Researcher: The target is a pyridoxamine 5'-phosphate oxidase N-terminal domain-containing protein.

Target sequence: MASWQEFEKEIPDLAARVVASMGKGRHKTMATLRADGSPRISGTEVEFKDGEVWIGSMPGAVKALDLRRDGRVAIHSPSDDPDDANPGAWSGDAKLSGRAVEVDDAAVLQAYGGPPGQEFHLFRIDVSEVVFTRVDEEGEHLVVDMWHEGRGRRVVRRK

Starting nanobody: QVQLVESGGGLVRPGGSLRLSCAASGSDTNLNVMGWYRQAPGKQRELVARISSDGSTDYADSVKGRFTISRDNAKNAVYLQMNSLKPEDTAVYYCNAIKSYSSIFGYWGQGTQVTVSS

Modelled complex:
């Protein structure tokens, strides 16, 4: 596992594309694991701040209980469709996966939370995989720009 | 990422006025609600005033009629005009912004000190 900051320092241009893709909308799609190991999909806010990736949830939310039990997590940027007439203009999409670690320091919670007095769970995500997907300028190939911890950056073109 | 910077705090006599300003910058500044909270020594941070992007306002009872909040959506800035200041208004004033009322995350400034000396 790498911190987001470590990944960002290693591959800053890929990190910037991922942050931009995640910022296209307020809600991202998150995958967590149920107690029996089956997948759960939920909407989540994601914040890139102070060199880290953060997710938060209301107290007792099922997605937070999932992450407390098993921190494995994946997040996809907000969905949009390429324009079939101009696929090369698509801004692309991004995803990341890794492990969520809960933060319960009161000063940190106060610094990141919304309305005062509202309790919430806060998790920092350490990453093992980061992917940005786009269409090439010619509109002919899907370009998958990926990083895996321990294997480094790879770019794959698909037709 | 959103960064908030406050200004305009200071020392003022009872009955005086101050104007606080807060500017938001960063890559994602679609901020539906902006406002001011304050925290006196030994007390919890409390709402002073907030304003949504459509101009709707909400004030703490203790400041109604004395304080006026306003915003400039084009600049992503919020302002607090504080008139008829009282020693009880002494606190650190924090700018706050959220993307919606349902948001988990909020953005906070570092705070600006307002002192009303009796």
């Amino acid at each position: 596992m790498a911190s987001w900051q470590e990944f960002e320092k290693e591959i800053p241009d890929l990190a910037a594309r991922v942050v931009a893709s995640m910022g296209k909308g307020r809600h991202k799609t998150m995958a967590t694991l149920r107690a029996d190991g089956s997948p759960r999909i939920s909407g989540t806010e994601v914040e890139f701040k102070d060199g880290e990736v953060w997710i938060g949830s209301m107290p007792g939310a099922v997605k937070a209980l999932d992450l407390r039990r098993d921190g494995r997590v994946a997040i996809h940027s907000p969905s949009d469709d390429p324009d079939d007439a101009n696929p090369g203009a698509w801004s692309g999409d991004a995803k990341l996966s890794g492990r969520a670690v809960e933060v319960d320091d009161a000063a940190v919670l106060q610094a990141y939370g919304g309305p005062p007095g509202q309790e919430f769970h806060l998790f920092r995500i350490d990453v093992s995989e980061v992917v940005f997907t786009r269409v090439d300028e010619e509109g002919e190939h899907l370009v998958v720009d990926m990083w895996h911890e321990g294997r480094g950056r790879r770019v794959v073109r698909r037709k | 990422q959103v960064q908030l910077v406050e200004s305009g705090g200071g020392l003022v006599r009872p009955g005086g006025s101050l104007r606080l300003s807060c500017a938001a910058s960063g890559s994602d500044t679609n901020l539906n609600v902006m406002g001011w909270y304050r925290q006196a020594p030994g007390k919890q941070r409390e709402l002073v005033a907030r304003i949504s992007s459509d101009g709707s306002t909400d004030y703490a009872d203790s400041v109604k009629g004395r304080f006026t909040i306003s915003r400039d959506n084009a600049k992503n800035a919020v302002y607090l005009q504080m008139n008829s200041l009282k020693p009880e208004d002494t606190a650190v004033y924090y700018c706050n912004a959220i993307k919606s009322y349902s948001s988990i995350f909020g953005y906070w400034g570092q705070g600006t000190q307002v002192t009303v000396s009796s």

Modeller: All structures and binding outcomes here are computed predictions, not measurements.

Researcher: Numbering each chain sequentially, the first trial pairs binder swaps D28->Y in CDR1 and S100->R in CDR3. The old residues graze target G23 and R26, respectively. Is this predicted to make a better or worse binder?

Modeller: A worse one, so the starting design remains our reference, the best so far. No reliable bound arrangement emerges, and neither swap can be blamed individually.

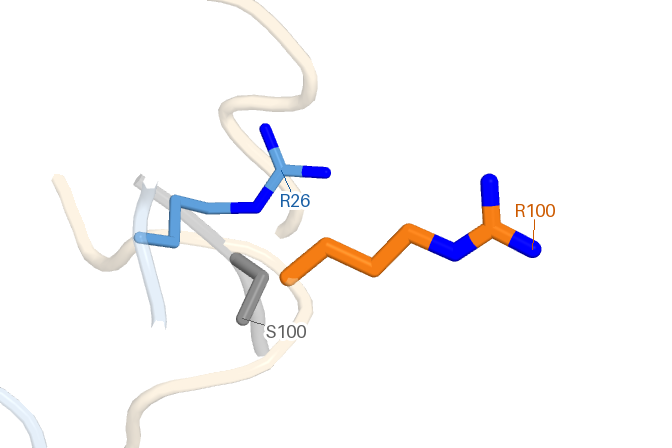
S100->R beside target R26, with the old side chain gray, the new one orange and target residues blue. In every panel, a dashed line is a polar contact in that particular model; the discussion ignores those that don't recur across predictions.

Researcher: I98->Q changes a CDR3 residue that brushes target G114. Where does it stand in predicted binding?

Modeller: Ahead, and it becomes the reference. Q98 hydrogen-bonds to target Q118, and binder Y37 and W108 settle against target P115, though binder I104 loses a backbone bond to target G114. The amide probably helps by offering a polar partner that isoleucine cannot.

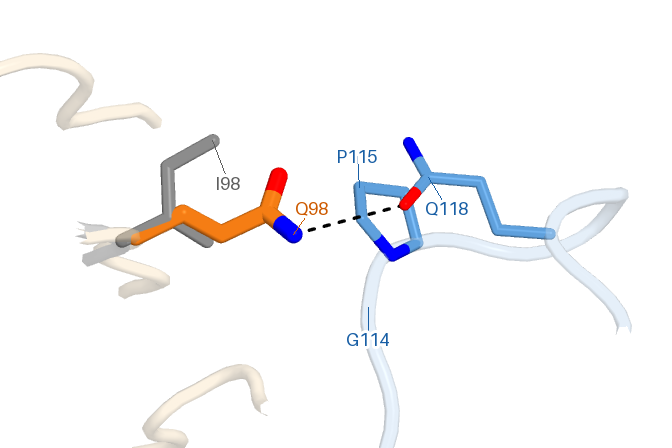
I98->Q with target G114, P115 and Q118.

Researcher: In CDR3, Y107 lies against target E47 and hydrogen-bonds to it. Does Y107->W improve predicted binding?

Modeller: No, it stays about the same, and Y107 is kept. Tryptophan rests on target E47 and K49 without that hydrogen bond. Binder Q98 loses its bond too, while binder K99 gains a salt bridge to E47, so gains may offset losses.

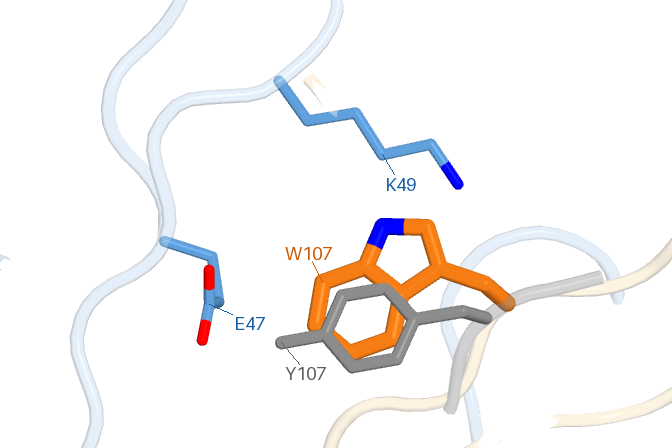
Y107->W with target E47 and K49.

Researcher: Binder G106 bonds backbone to backbone with target Y112 and G113, where a helix ends. Does modelled binding survive G106->L intact?

Modeller: No, it weakens sharply. Leucine presses on target G113 and G114, but both backbone bonds disappear, as do hydrogen bonds from binder Q98, F105 and W108. A side chain here probably keeps the backbones from fitting together.

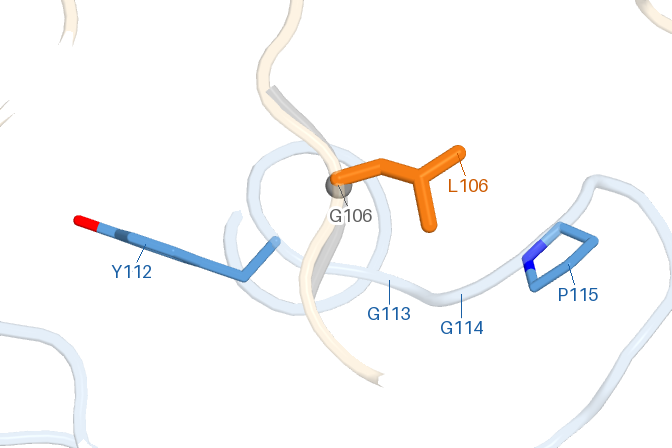
G106->L with target Y112, G113, G114 and P115.

Researcher: Binder S103 only skims target R26, E45 and Q118. Should we expect a better or worse binder from S103->R?

Modeller: A worse one. Arginine makes only faint contact, while the bonds from binder Q98 to target Q118 and from binder I104 to target E45 are lost. Despite a new salt bridge from binder K99, the extra bulk may unsettle the loop.

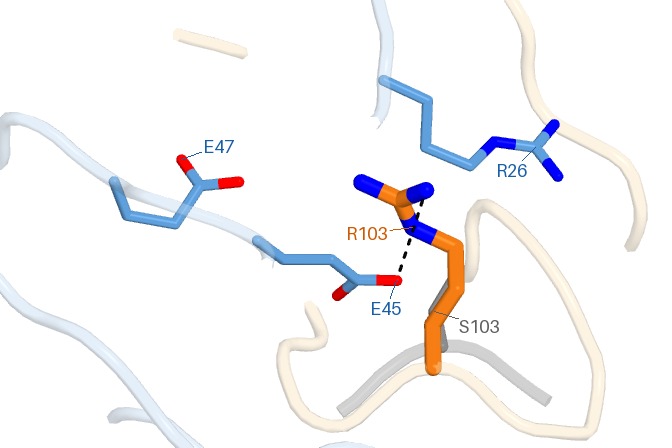
S103->R with target R26, E45 and E47.

Researcher: Next door, binder S102 hardly reaches target E45. Where do the predictions place S102->T?

Modeller: Level with the reference, which is retained. Threonine's contact is just as slight, so its extra methyl seems to find nothing useful.

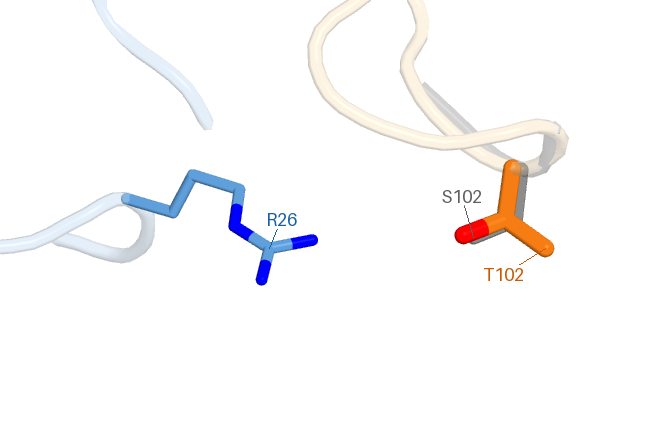
S102->T with target R26.

Researcher: Binder I104 nestles against target E45, G56, S57, M58 and F120, its backbone bonding to E45, and binder Y107 bonds to target E47. Does I104->L with Y107->R raise predicted binding?

Modeller: No, it falls steeply, with no dependable placement on the target. Leucine branches differently and arginine removes an aromatic ring, but this trial cannot separate their effects.

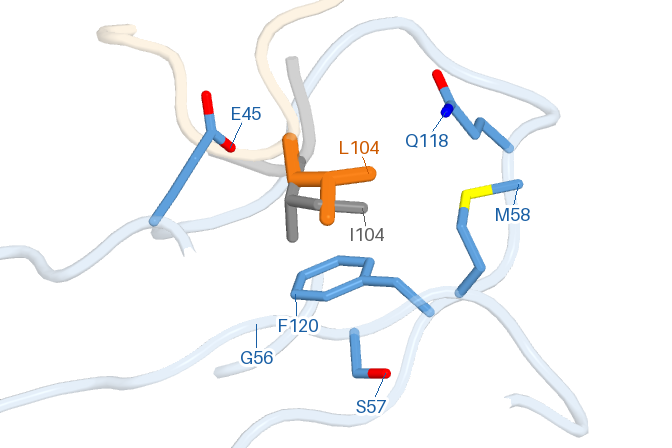
I104->L with target E45, G56, S57, M58 and F120.

Researcher: I104->T alters that same nestled residue, and G106->K replaces the glycine bonded to target Y112 and G113. Is binding predicted to survive both?

Modeller: No, it weakens greatly, and the bound position is uncertain. Threonine brings a hydroxyl into partly greasy surroundings, and lysine may crowd the target backbone. Either could hurt.

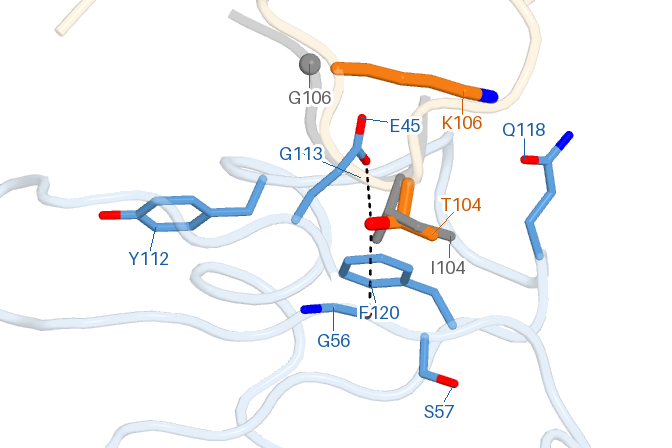
I104->T and G106->K with target E45, Y112, G113 and F120.

Researcher: S103->T and G106->D change the binder's lightly touching serine and that backbone-bonded glycine. Is the predicted binder better or worse?

Modeller: Much worse, with no trustworthy contacts to read. Losing glycine is a plausible cause given G106->L, though threonine may contribute.

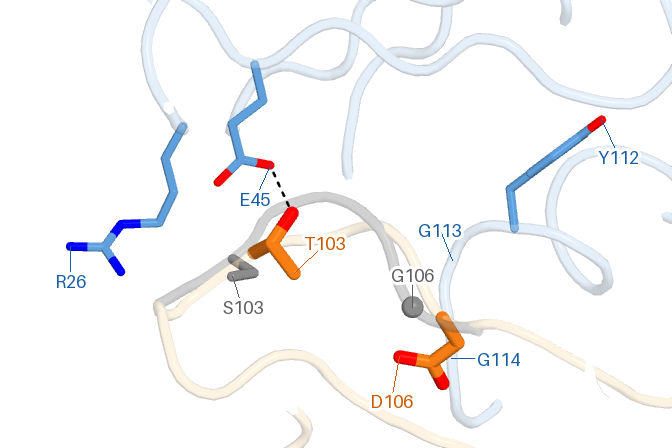
S103->T and G106->D with target R26, E45, Y112 and G113.

Researcher: N32->Y changes a CDR1 residue without steady target contact, and I104->V trims the side chain lying on target M58 and F120. Where does the pair stand in predicted binding?

Modeller: Ahead, and both swaps enter the reference. V104 keeps the backbone bond to target E45 and still fits against G56, S57, M58 and F120. Binder K99 gains a salt bridge to target E47, while binder F105 loses a backbone bond to E45. Valine may fit more comfortably, or Y32 may act indirectly; neither is isolated.

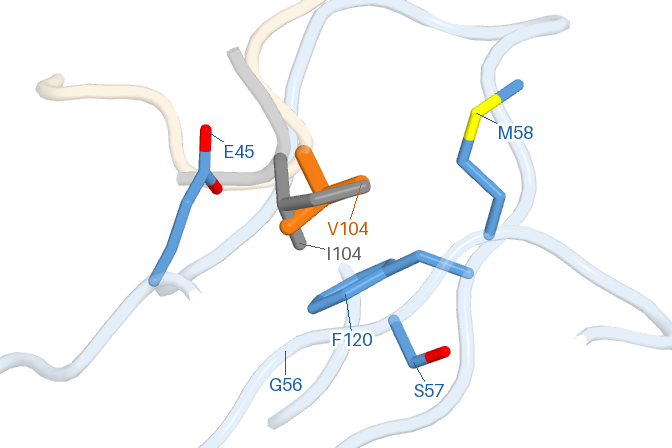
I104->V with target E45, G56, S57, M58 and F120.

Researcher: With binder V104 in that patch, does V104->L alone increase predicted binding?

Modeller: No, it drops a long way. Leucine keeps the bond to target E45 and adds a backbone bond to G114, but loses M58, and binder Q98 lets go of target Q118. Shape seems to matter: valine and isoleucine both branch nearer the backbone than leucine.

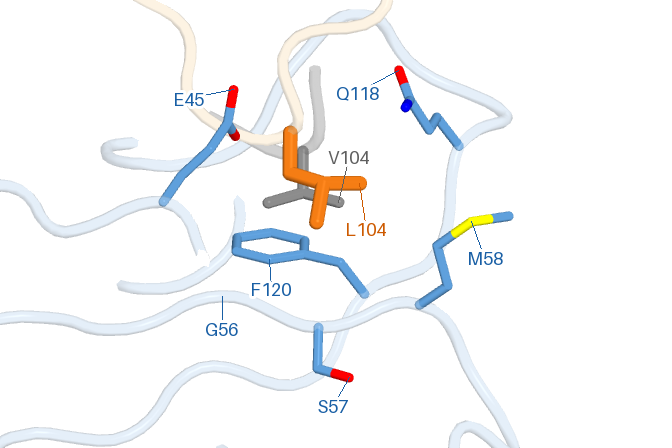
V104->L with target E45, M58, Q118 and F120.

Researcher: Binder Q98 bonds to target Q118, and binder S102 grazes target E45. Does computed binding hold up under Q98->R plus S102->D?

Modeller: No, it weakens. R98 lies on target P115 without the Q118 bond, and D102 puts a negative charge near the already negative E45. The lost bond, repulsion or both could be responsible.

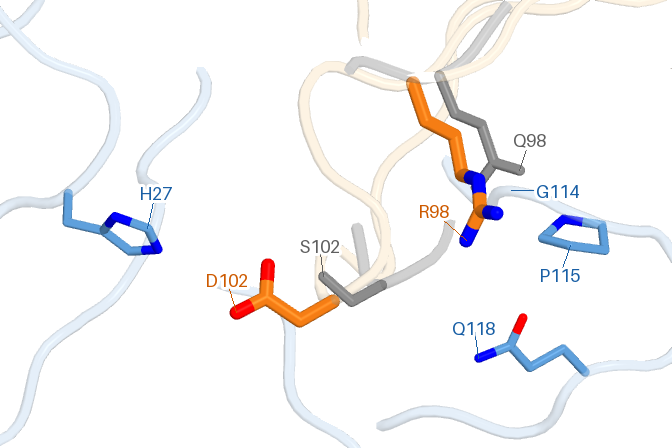
Q98->R and S102->D with target H27, G114, P115 and Q118.

Researcher: Binder S103 brushes target E45, and binder G106 still pairs with target Y112 and G113. Do S103->G and G106->A predict a better or worse binder?

Modeller: A far worse one. A106 keeps the Y112 bond but loses G113, and binder Q98 and W108 lose hydrogen bonds, although others form along CDR3. Even a methyl may be too much at 106, but G103 could also loosen the loop.

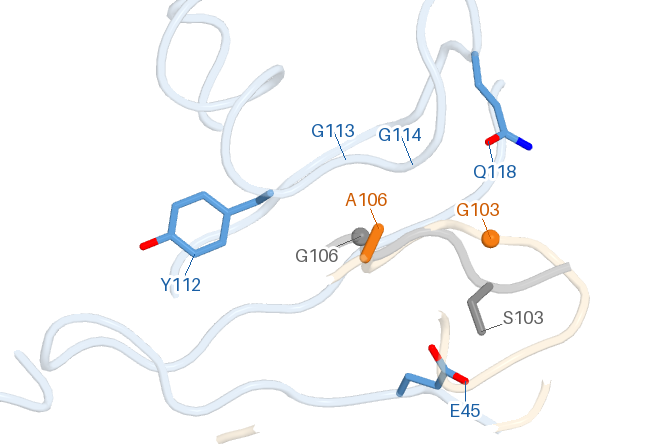
S103->G and G106->A with target E45, Y112, G113 and Q118.

Researcher: Binder Y32 has no lasting target contact, and S103 only its light touch on target E45. Where is Y32->F with S103->R predicted to stand?

Modeller: Far behind the reference. F32 remains out of steady contact, R103 scarcely reaches target Q118, and binder V104 loses its backbone bond to target E45. That loss echoes S103->R alone, suggesting arginine contributes, though removing the Y32 hydroxyl may also matter.

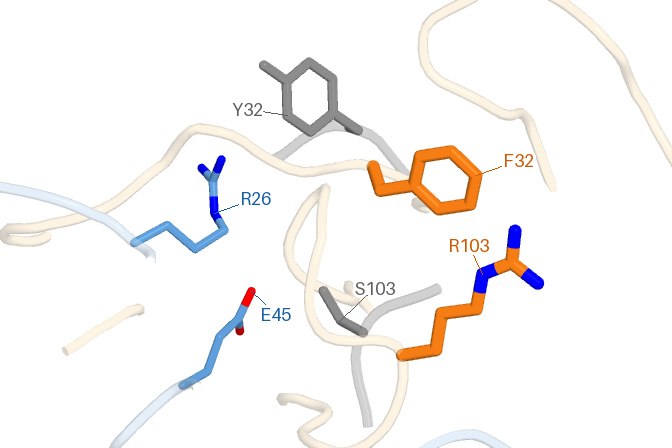
Y32->F and S103->R with target R26 and E45.

Researcher: S52->T in CDR2 and Y101->K in CDR3 replace residues with no consistent target contact. Do they improve predicted binding?

Modeller: Yes, it goes up, and both join the reference. Neither new residue touches the target steadily, so the contacts explain neither the gain nor which swap supplies it.

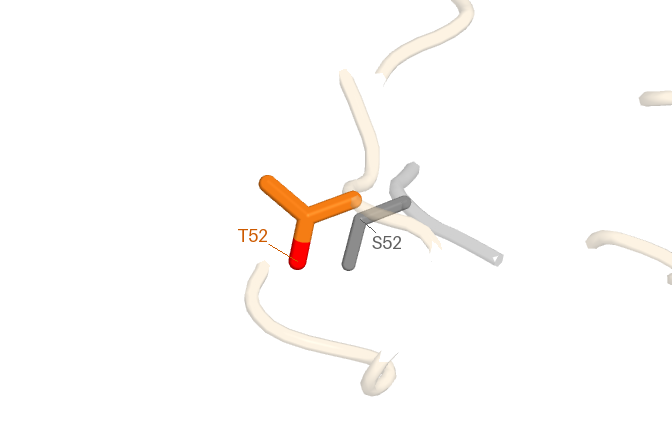
S52->T, with no target residue near enough to draw.

Researcher: Binder K99 leans on target R26 and forms a salt bridge with E47. Does predicted binding survive K99->R?

Modeller: Yes, essentially unchanged, and the reference keeps lysine. Arginine preserves the bridge and adds a backbone hydrogen bond to R26. Repulsion between the two arginines, and loss of binder V104's bond to target E45, may cancel that benefit.

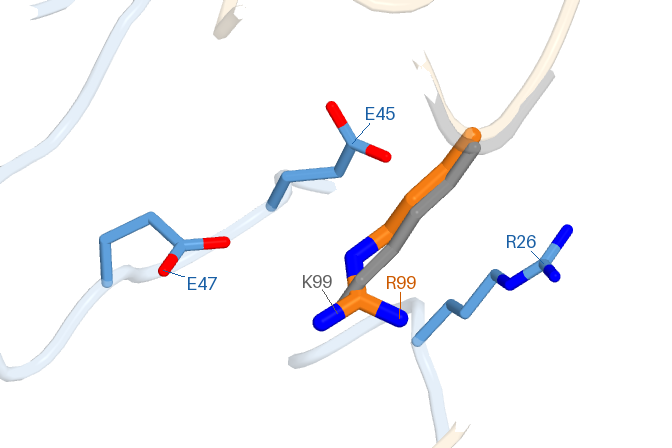
K99->R with target R26, E45 and E47.

Researcher: G106->S and Y107->R replace the binder's partners for target Y112 and G113, and for E47, respectively. Better or worse in the predictions?

Modeller: Much worse. S106 bonds to G113 but loses Y112, and binder Q98 and W108 lose hydrogen bonds. R107 forms a salt bridge with E47 but sits against the target's positive K49. Backbone crowding and charge repulsion are both plausible.

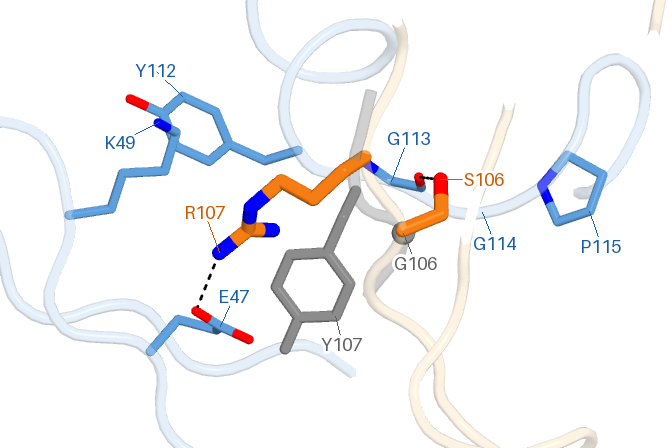
G106->S and Y107->R with target E47, K49, Y112 and G113.

Researcher: G106->R alone replaces the glycine paired with target Y112 and G113. Where does its modelled binding fall?

Modeller: Far behind the reference. Arginine keeps the Y112 bond, lies on target G113 and G114 and bonds to Q118. However, the G113 backbone bond goes, binder Q98 loses Q118, and binder V104 leaves target F120. New contacts apparently cannot replace glycine's close fit.

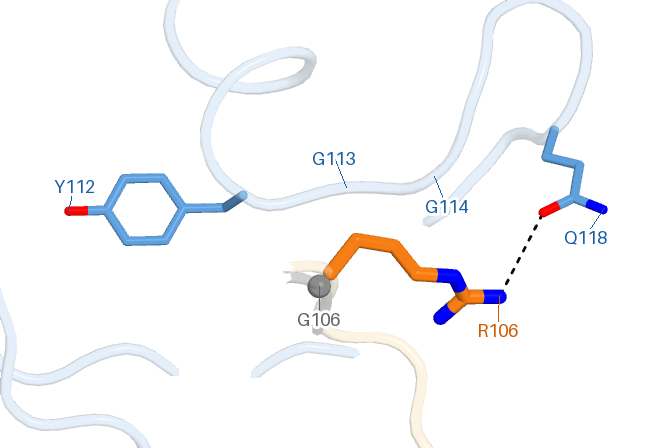
G106->R with target Y112, G113, G114 and Q118.

Researcher: Which design is best overall?

Modeller: The one carrying N32->Y, S52->T, I98->Q, Y101->K and I104->V. It is predicted to bind far better than the start, with a confidently modelled interface.

Its sequence: QVQLVESGGGLVRPGGSLRLSCAASGSDTNLYVMGWYRQAPGKQRELVARITSDGSTDYADSVKGRFTISRDNAKNAVYLQMNSLKPEDTAVYYCNAQKSKSSVFGYWGQGTQVTVSS

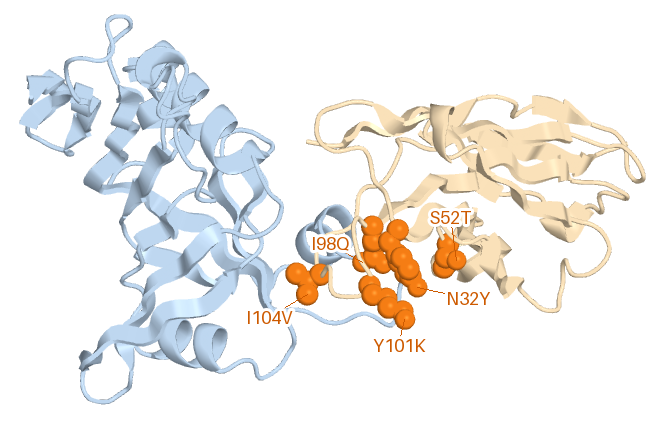
The final complex, with the target pale blue, the binder pale orange and changed side chains as orange spheres.

Researcher: What does this target want from a binder?

Modeller: The predictions favor a closely fitting CDR3. That means glycine at 106 against the backbone of target Y112 and G113, and valine or isoleucine at 104 against target M58 and F120. Binder F105, never varied, lays its ring on the target's strands at E47, W54, I55, G56 and L122. Framework Y37 and W108, also unvaried, cover target P115.

Around that core, they favor glutamine at binder 98 for target Q118, with a positive residue at 99 and an aromatic at 107 for target E47. Small residues suit binder 102 and 103.

They disfavor replacing binder G106, or putting leucine at 104 or arginine at 103. Like charges beside target E45 or K49 also look risky, though that evidence comes only from paired swaps.